A tryptophan on one strand of the target, a nuclear transport factor 2 family protein from Streptomyces inhibens, marked the site in this study. With a nearby methionine and leucine, it formed a hydrophobic patch beside the polar end of a helix.

Target sequence: MAVDIDQFVDRYIAVWNEPDPVARRRRIAEVWAADAVELTPEARYQGLEALEERVTSAHNQLVRDGGHLFRSAGDATAHHGAVSFTTHMIPAAGGAIAWTGRTFATLDEDRRIRYEYQFTVDLTKAPA

Starting nanobody: EVQLVESGGGLVQAGGSLRLSCVASGIGANVYTMAWYRQPPGNERDWVATIIREHIKYADSVKGRFTVSRDNAKNTLYLQMNSLEPEDTATYYCWDIMKEIWGQGTLVTVSS

This is the structural model for those sequences.
Amino acid sequence: MAVDIDQFVDRYIAVWNEPDPVARRRRIAEVWAADAVELTPEARYQGLEALEERVTSAHNQLVRDGGHLFRSAGDATAHHGAVSFTTHMIPAAGGAIAWTGRTFATLDEDRRIRYEYQFTVDLTKAPA
Amino acid sequence: EVQLVESGGGLVQAGGSLRLSCVASGIGANVYTMAWYRQPPGNERDWVATIIREHIKYADSVKGRFTVSRDNAKNTLYLQMNSLEPEDTATYYCWDIMKEIWGQGTLVTVSS
């Protein structure tokens, strides 16, 4: 597992945890391609404007107002320009995992996300 | 396919109390990661409280007066509102943060 992929996941996670909206916008543009698409079970977000709204909404609701943080599970793998990793949401003061997501993403030649699929892991049912 | 339905709103005198309910229904419904919002007449929606599993956080304007609770067996989220003030007049909404689903809202009017 390359050190570079762990650094990529750290930069990805940092976006969601970033409290300064100006810094958050900059981080988004460093992680996602300008025409990137994120697909969640609930919706599709295309382009940096939509992603900024998406990230800001999630940060405000879950981190700022929810008192939680996102962390890497340390399981990132990559090959052929694709990356797969697991993210946990945990209380900022510590405690049990409140949400787990699994991400599959394809990267462009500048190592920014082109397509991202984010899955919610239901710990009471086996993931597909 | 999950739906949220709020109830319990109404007219109440300042200093009074109301309890709002939000019932989640449909396949996969739960009330684990939820928030309460309110929209005063002619204004934007304001955050009231968030509950994620056992962790609850309140907006400063309602802290000490409002209490969030849930009944998992009934898939129901509650907002107990005490010491109501005219500034609490709003349509109250529950919101499922992960599913991104709003309820229809329930109107609370606090008269002086």

Numbering runs sequentially along each chain, without an antibody scheme. All structures and binding changes were computed, not measured. In the starting model, the binder's CDR2 lay across target residues R64 to H68, while CDR3 reached the patch (L62, M89, W99), Q61 and Y45.

## Design 1: H55N+K57R+W95Q

In CDR2, H55 and K57 hydrogen-bonded to the target backbone at G66 and R64, respectively; in CDR3, W95 bonded to and lay against target Q61. Carrying these mutations, the binder was predicted to bind better than the start, and became the current lead.

N55 kept only contact with target H68, R57 bonded to the D65 backbone, and both Q95 and framework Y37 bonded to target Q61. The smaller glutamine may have given Y37 room, though no mutation could be credited alone.

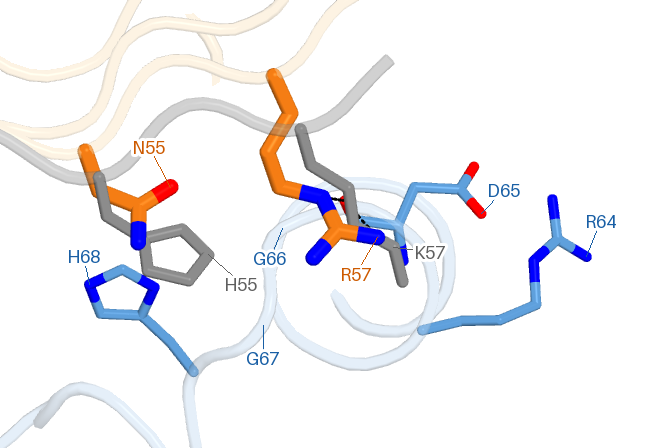
K57R and H55N beside target R64 to H68, with old side chains gray, new ones orange and target residues blue. Dashes in these pictures mark polar contacts in a single prediction; the text follows the consensus of the predictions, so the two can differ.

## Design 2: Y32Q+I97F+M98Q

In CDR1, Y32 grazed target T124; in CDR3, I97 rested on target Q61 and L62, and M98 on L62 and W99. With these mutations, engagement was expected to be severely impaired relative to the current lead.

No reliable pose emerged. A polar amide against the hydrophobic patch was one plausible cost.

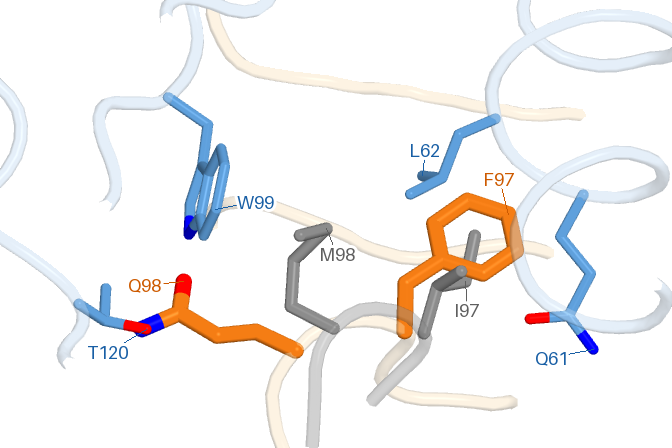
M98Q and I97F near target Q61, L62 and W99.

## Design 3: R53H+E100G

R53 in CDR2 hydrogen-bonded to the backbone of target A98, while E100 in CDR3 bonded to target Y45 and formed a salt bridge with target R54. The modelled variant looked like a much worse binder than the current lead.

Its placement was uncertain. Histidine lacks arginine's reach and glycine has no side chain, so either position could have lost its hold.

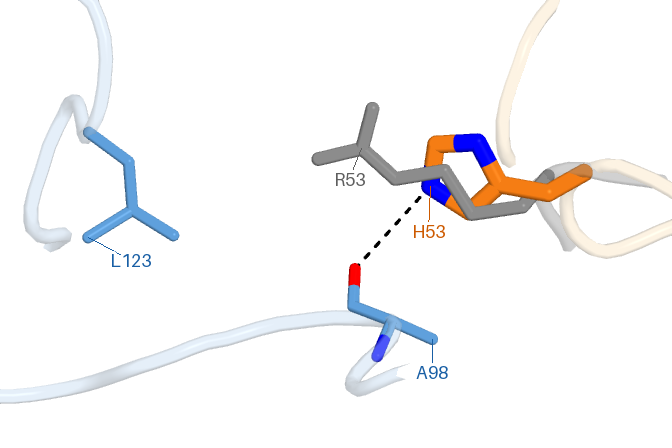
R53H near target A98 and L123.

## Design 4: I52V

I52 in CDR2 sat against target G66 and H68. For the valine variant, the predicted strength of binding shrank.

V52 retained target H68 but no longer reached G66, and the hydrogen bonds from binder Y37 and R53 disappeared despite new packing elsewhere. Losing one methyl group apparently changed how the loop was seated.

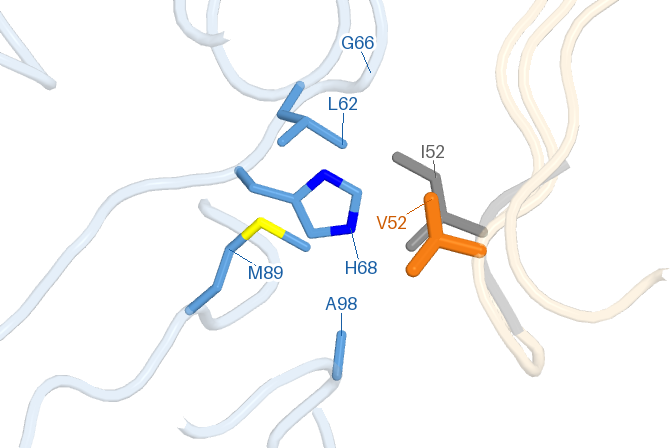
I52V among target L62, G66, H68 and M89.

## Design 5: I97D+E100Y

Binder I97 covered target Q61 and L62, and E100 paired with target Y45 and R54. The takeaway was that computed binding deteriorated sharply.

The model could not place this binder with confidence. Burying aspartate's charge against a leucine seemed the likelier problem.

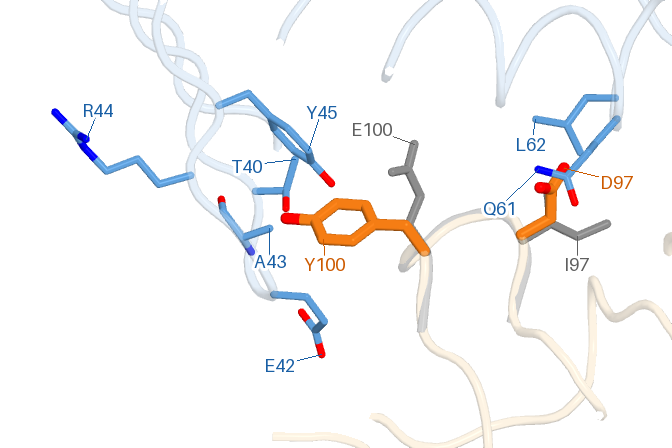
E100Y and I97D, laid onto the earlier design's pose, near target Y45, Q61 and L62.

## Design 6: R53S+N55D+R57F

Binder R53 and R57 bonded to the target backbone at A98 and D65, while N55 touched target H68. Carrying these mutations, the binder was greatly impaired in predicted binding relative to the current lead.

There was no dependable pose to inspect. Removing the arginines took away hydrogen-bond donors, and the more negative CDR2 may have suited target D65 poorly.

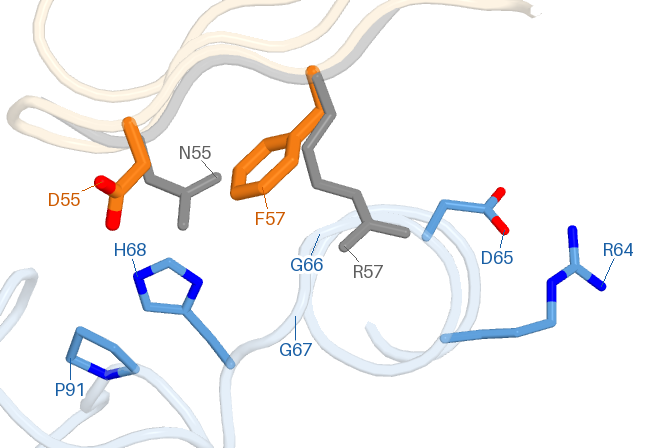
R57F and N55D, overlaid on the earlier design's pose, beside target R64 to H68 and P91.

## Design 7: R57K+Q95W

Binder R57 held the backbone of target D65, and Q95 bonded to target Q61. With both returned to their starting residues, engagement was expected to be far weaker than the current lead's.

The pose became uncertain. Since only H55N remained from the first design, that gain apparently needed R57, Q95 or both.

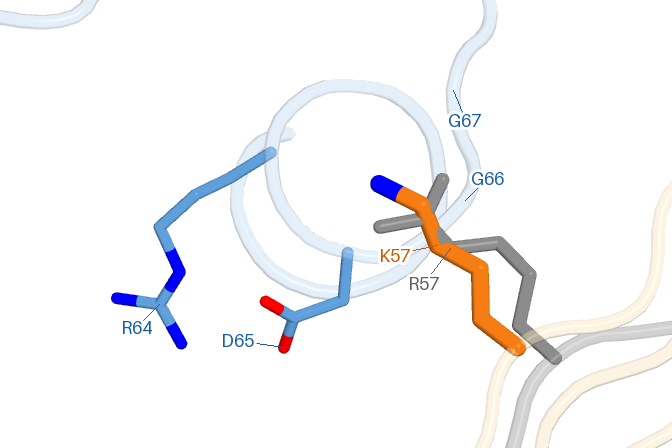
R57K beside target R64 to G67.

## Design 8: R53W+E100F

Binder R53 lay against target A98 and bonded to its backbone; E100 engaged target Y45 and R54. In the prediction, this variant looked like a far poorer binder than the current lead.

No convincing complex formed. A rigid indole was probably a poor substitute for flexible arginine, though E100F might have contributed.

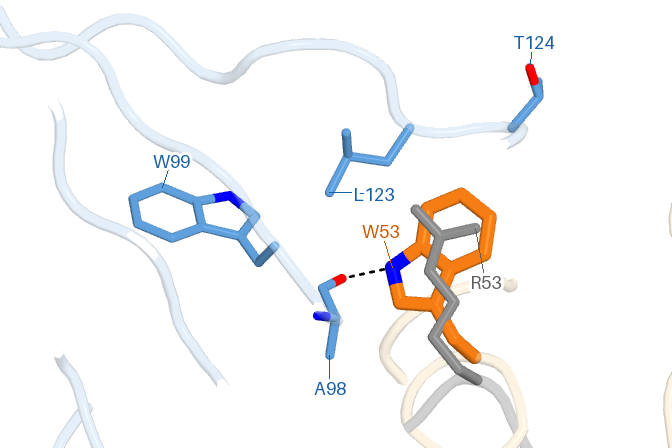
R53W near target A98, W99 and L123.

## Design 9: I97L+K99Y+E100Y

Along CDR3, I97 touched target Q61 and L62, K99 touched E42, and E100 reached target Y45 and R54. For this variant, the computed strength of binding fell.

L97 and Y99 kept their predecessors' partners, but Y100 switched to target S57. Binder Y37 moved its hydrogen bond from target Q61 to D65, and R53 lost its backbone bond, suggesting that the bulky tyrosines disturbed the wider fit.

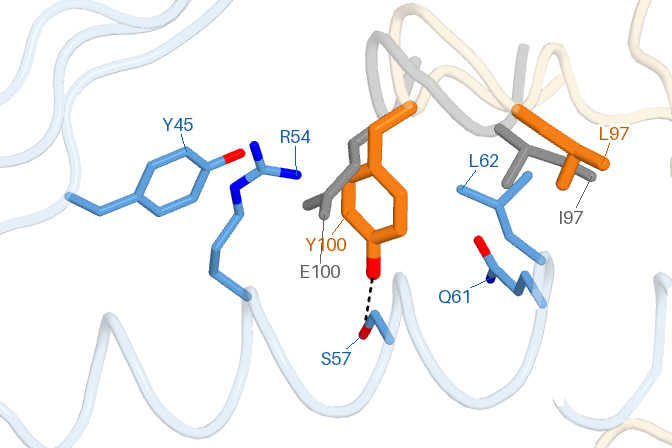
E100Y and I97L near target Y45, R54, S57, Q61 and L62.

## Design 10: R53H+N55E

In CDR2, R53 bonded to the backbone of target A98 and N55 leaned on target H68. The upshot was a steep drop in predicted binding.

The contacts could not be read reliably. Every design replacing R53 had fared badly, which implicated the arginine, although it was never changed alone.

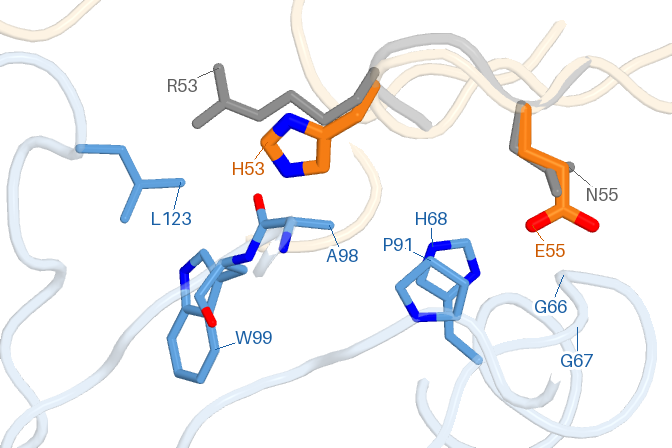
R53H and N55E, laid onto the earlier design's pose, near target H68, P91 and A98.

## Design 11: I52V+K99F

Binder I52 contacted target G66 and H68, while K99 lay against target E42. Carrying this pair, the binder was modelled as binding much less well than the current lead.

The pose shifted, with F99 against target T40, P41, E42 and Q118. Binder R53 moved its bond to the backbone of target I97, and E100 lost its salt bridge. The ring may have pulled the binder out of register, compounding the cost of I52V.

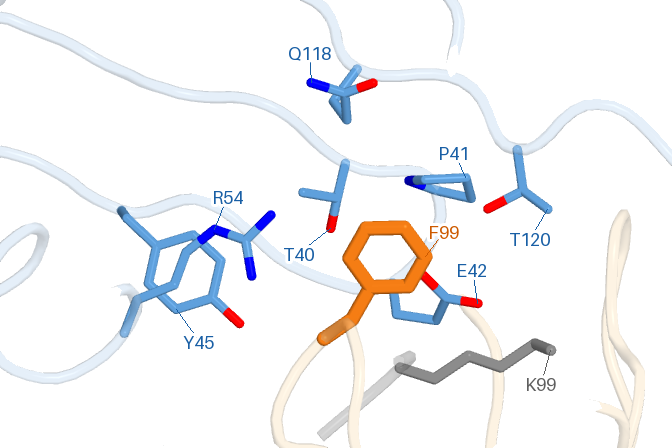
K99F near target T40, P41, E42 and Q118.

## Design 12: M98F

M98 in CDR3 rested on target L62 and W99. With phenylalanine there, engagement was predicted to be enhanced, and this design became the current lead.

F98 kept those partners and added target M89. Binder I52 also reached M89, while W47 and T50 settled against target D65 and G66. The broad, rigid ring probably filled the hydrophobic patch better than methionine had.

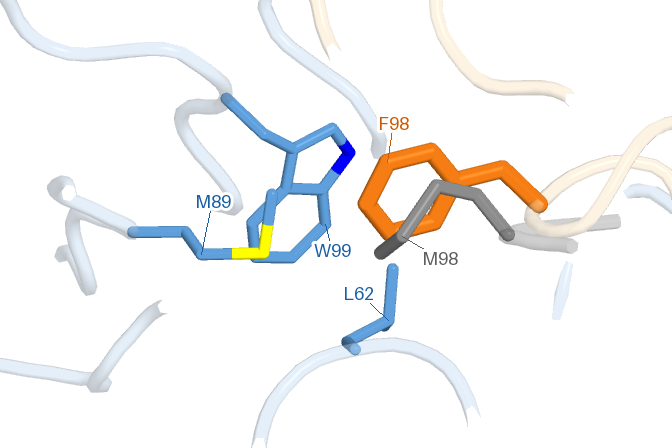
M98F with target L62, M89 and W99.

## Design 13: Y32Q+T50S+I52T

Binder Y32 brushed target T124; in CDR2, T50 met target G66, and I52 met G66, H68 and M89. The computed variant looked like a much weaker binder than the current lead.

Q32 had no stable partner, S50 only skimmed target Q61, and T52 gave up G66 and M89. New hydrogen bonds from T52 and N55 to target H68 apparently could not repay the lost nonpolar packing.

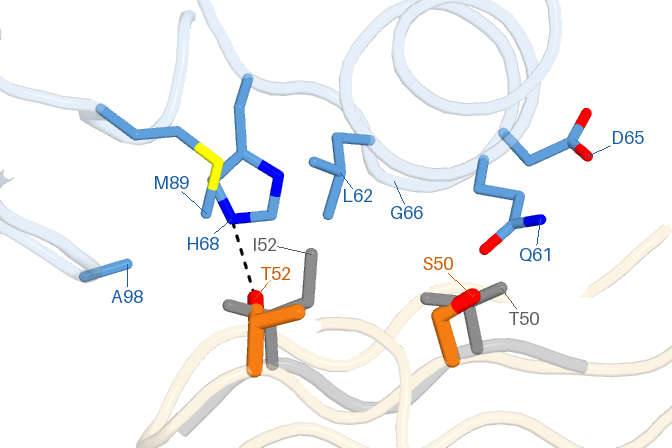
I52T and T50S near target Q61, G66, H68 and M89.

## Design 14: Y32I+T33S+T50Y

In CDR1, Y32 and T33 made glancing contact with target T124 and L62, while T50 in CDR2 sat on target G66. For this variant, the predicted strength of binding shrank greatly.

I32 met target T124, S33 had no steady contact, and Y50 spread over target Q61, D65 and G66. Binder I52 lost G66, N55 lost H68, and R57 lost a bond to the target's R64 backbone, so the tyrosine may have crowded its neighbours away.

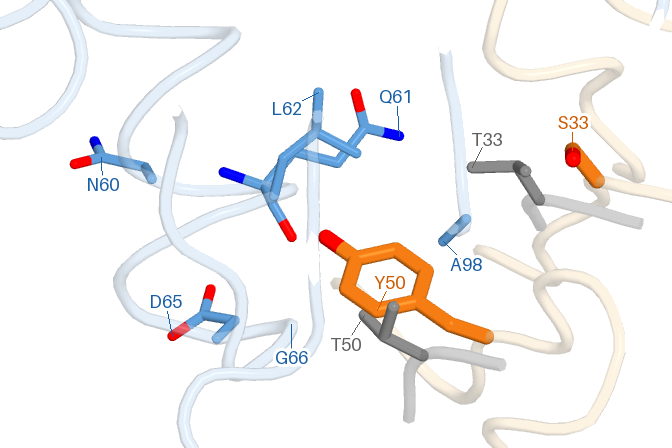
T50Y and T33S near target Q61, L62, D65 and G66.

## Design 15: I52W+N55Q+R57T

Binder I52 fitted against target G66, H68 and M89, N55 touched H68, and R57 bonded to the target backbone at R64 and D65. In short, modelled binding deteriorated severely.

No trustworthy pose was found. Tryptophan was plausibly too large for its space, and threonine too short to reach the helix end.

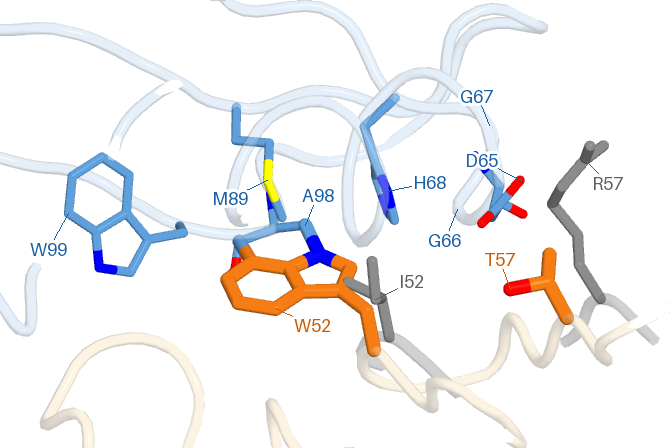
I52W and R57T near target D65 to H68 and M89.

## Design 16: N55Q

N55 in CDR2 touched only target H68. Carrying glutamine instead, the binder was impaired in predicted binding relative to the current lead.

Q55 kept H68 and added target P91, so the contacts did not explain the loss.

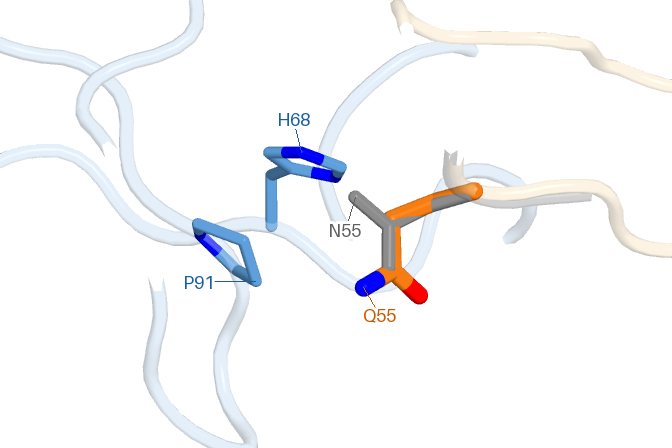
N55Q beside target H68 and P91.

## Design 17: Y32N

Y32 in CDR1 only just reached target T124. With asparagine there, engagement was expected to be roughly preserved, and the current lead was kept.

N32 made no consistent contact, suggesting that the ring contributed little in this pose.

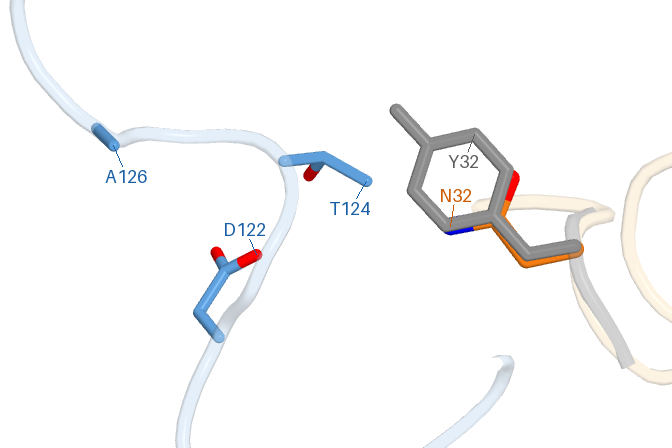
Y32N near target D122, T124 and A126.

## Design 18: I97L+E100L

In CDR3, I97 lay on target Q61 and L62, and E100 hydrogen-bonded to target Y45. The modelled variant looked like a better binder than the current lead, and replaced it.

L97 kept the same partners, while L100 merely brushed target E42 and Y45. Elsewhere, the target's C-terminal tail joined in: binder Y32 met A126 and P127, and R53 bonded to the K125 backbone. Shedding a partly buried charge may have helped, but neither mutation was tested alone, and the local contacts did not explain the gain.

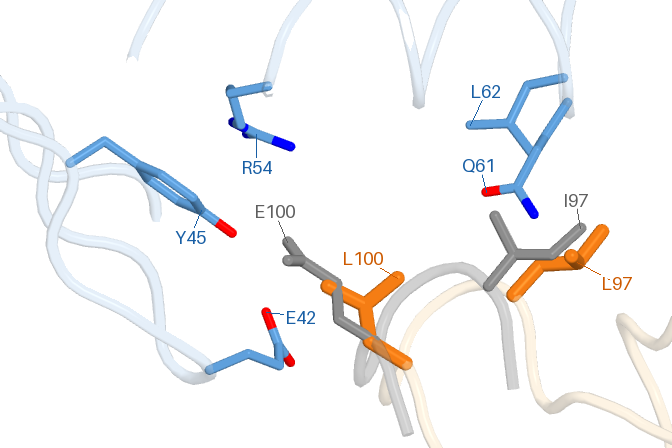
I97L and E100L near target E42, Y45, Q61 and L62.

## What the predictions favored

Design 18 was the best overall. It carried H55N+K57R+W95Q+I97L+M98F+E100L and was predicted to bind far better than the start, with a confidently modelled interface.

Final sequence: EVQLVESGGGLVQAGGSLRLSCVASGIGANVYTMAWYRQPPGNERDWVATIIRENIRYADSVKGRFTVSRDNAKNTLYLQMNSLEPEDTATYYCQDLFKLIWGQGTLVTVSS

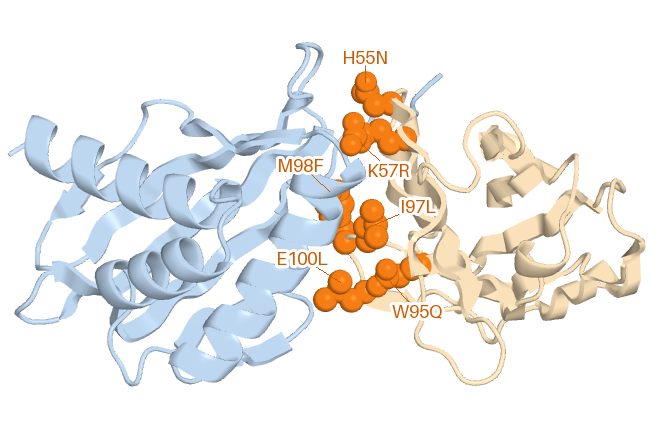
The final complex, with the target pale blue, the binder pale orange and side chains that differ from the start as orange spheres.

The predictions favored a closely fitted hydrophobic centre: phenylalanine at binder position 98 against target L62, M89 and W99, a branched aliphatic residue at binder 97 over target Q61 and L62, and isoleucine at binder 52 against target G66, H68 and M89. Single mutations supported the choices at 52 and 98 most directly.

Around that centre, they favored long hydrogen-bond donors facing exposed target backbone, with binder R57 at the helix end and R53 toward the tail. Binder Q95 and Y37 supplied polar partners for target Q61, and the short amide of N55 was preferred to glutamine beside target H68. Binder position 100 did not need its charge, and position 32 tolerated asparagine, at least before the tail engaged it.

The changes to avoid were trimming binder I52, lengthening N55 and, on the weaker evidence of combined mutations, replacing the CDR2 arginines, making 97 or 98 polar, or putting large rings at 50, 52 or 99. Extra contacts tended not to improve predicted binding when they displaced the existing fit of CDR2.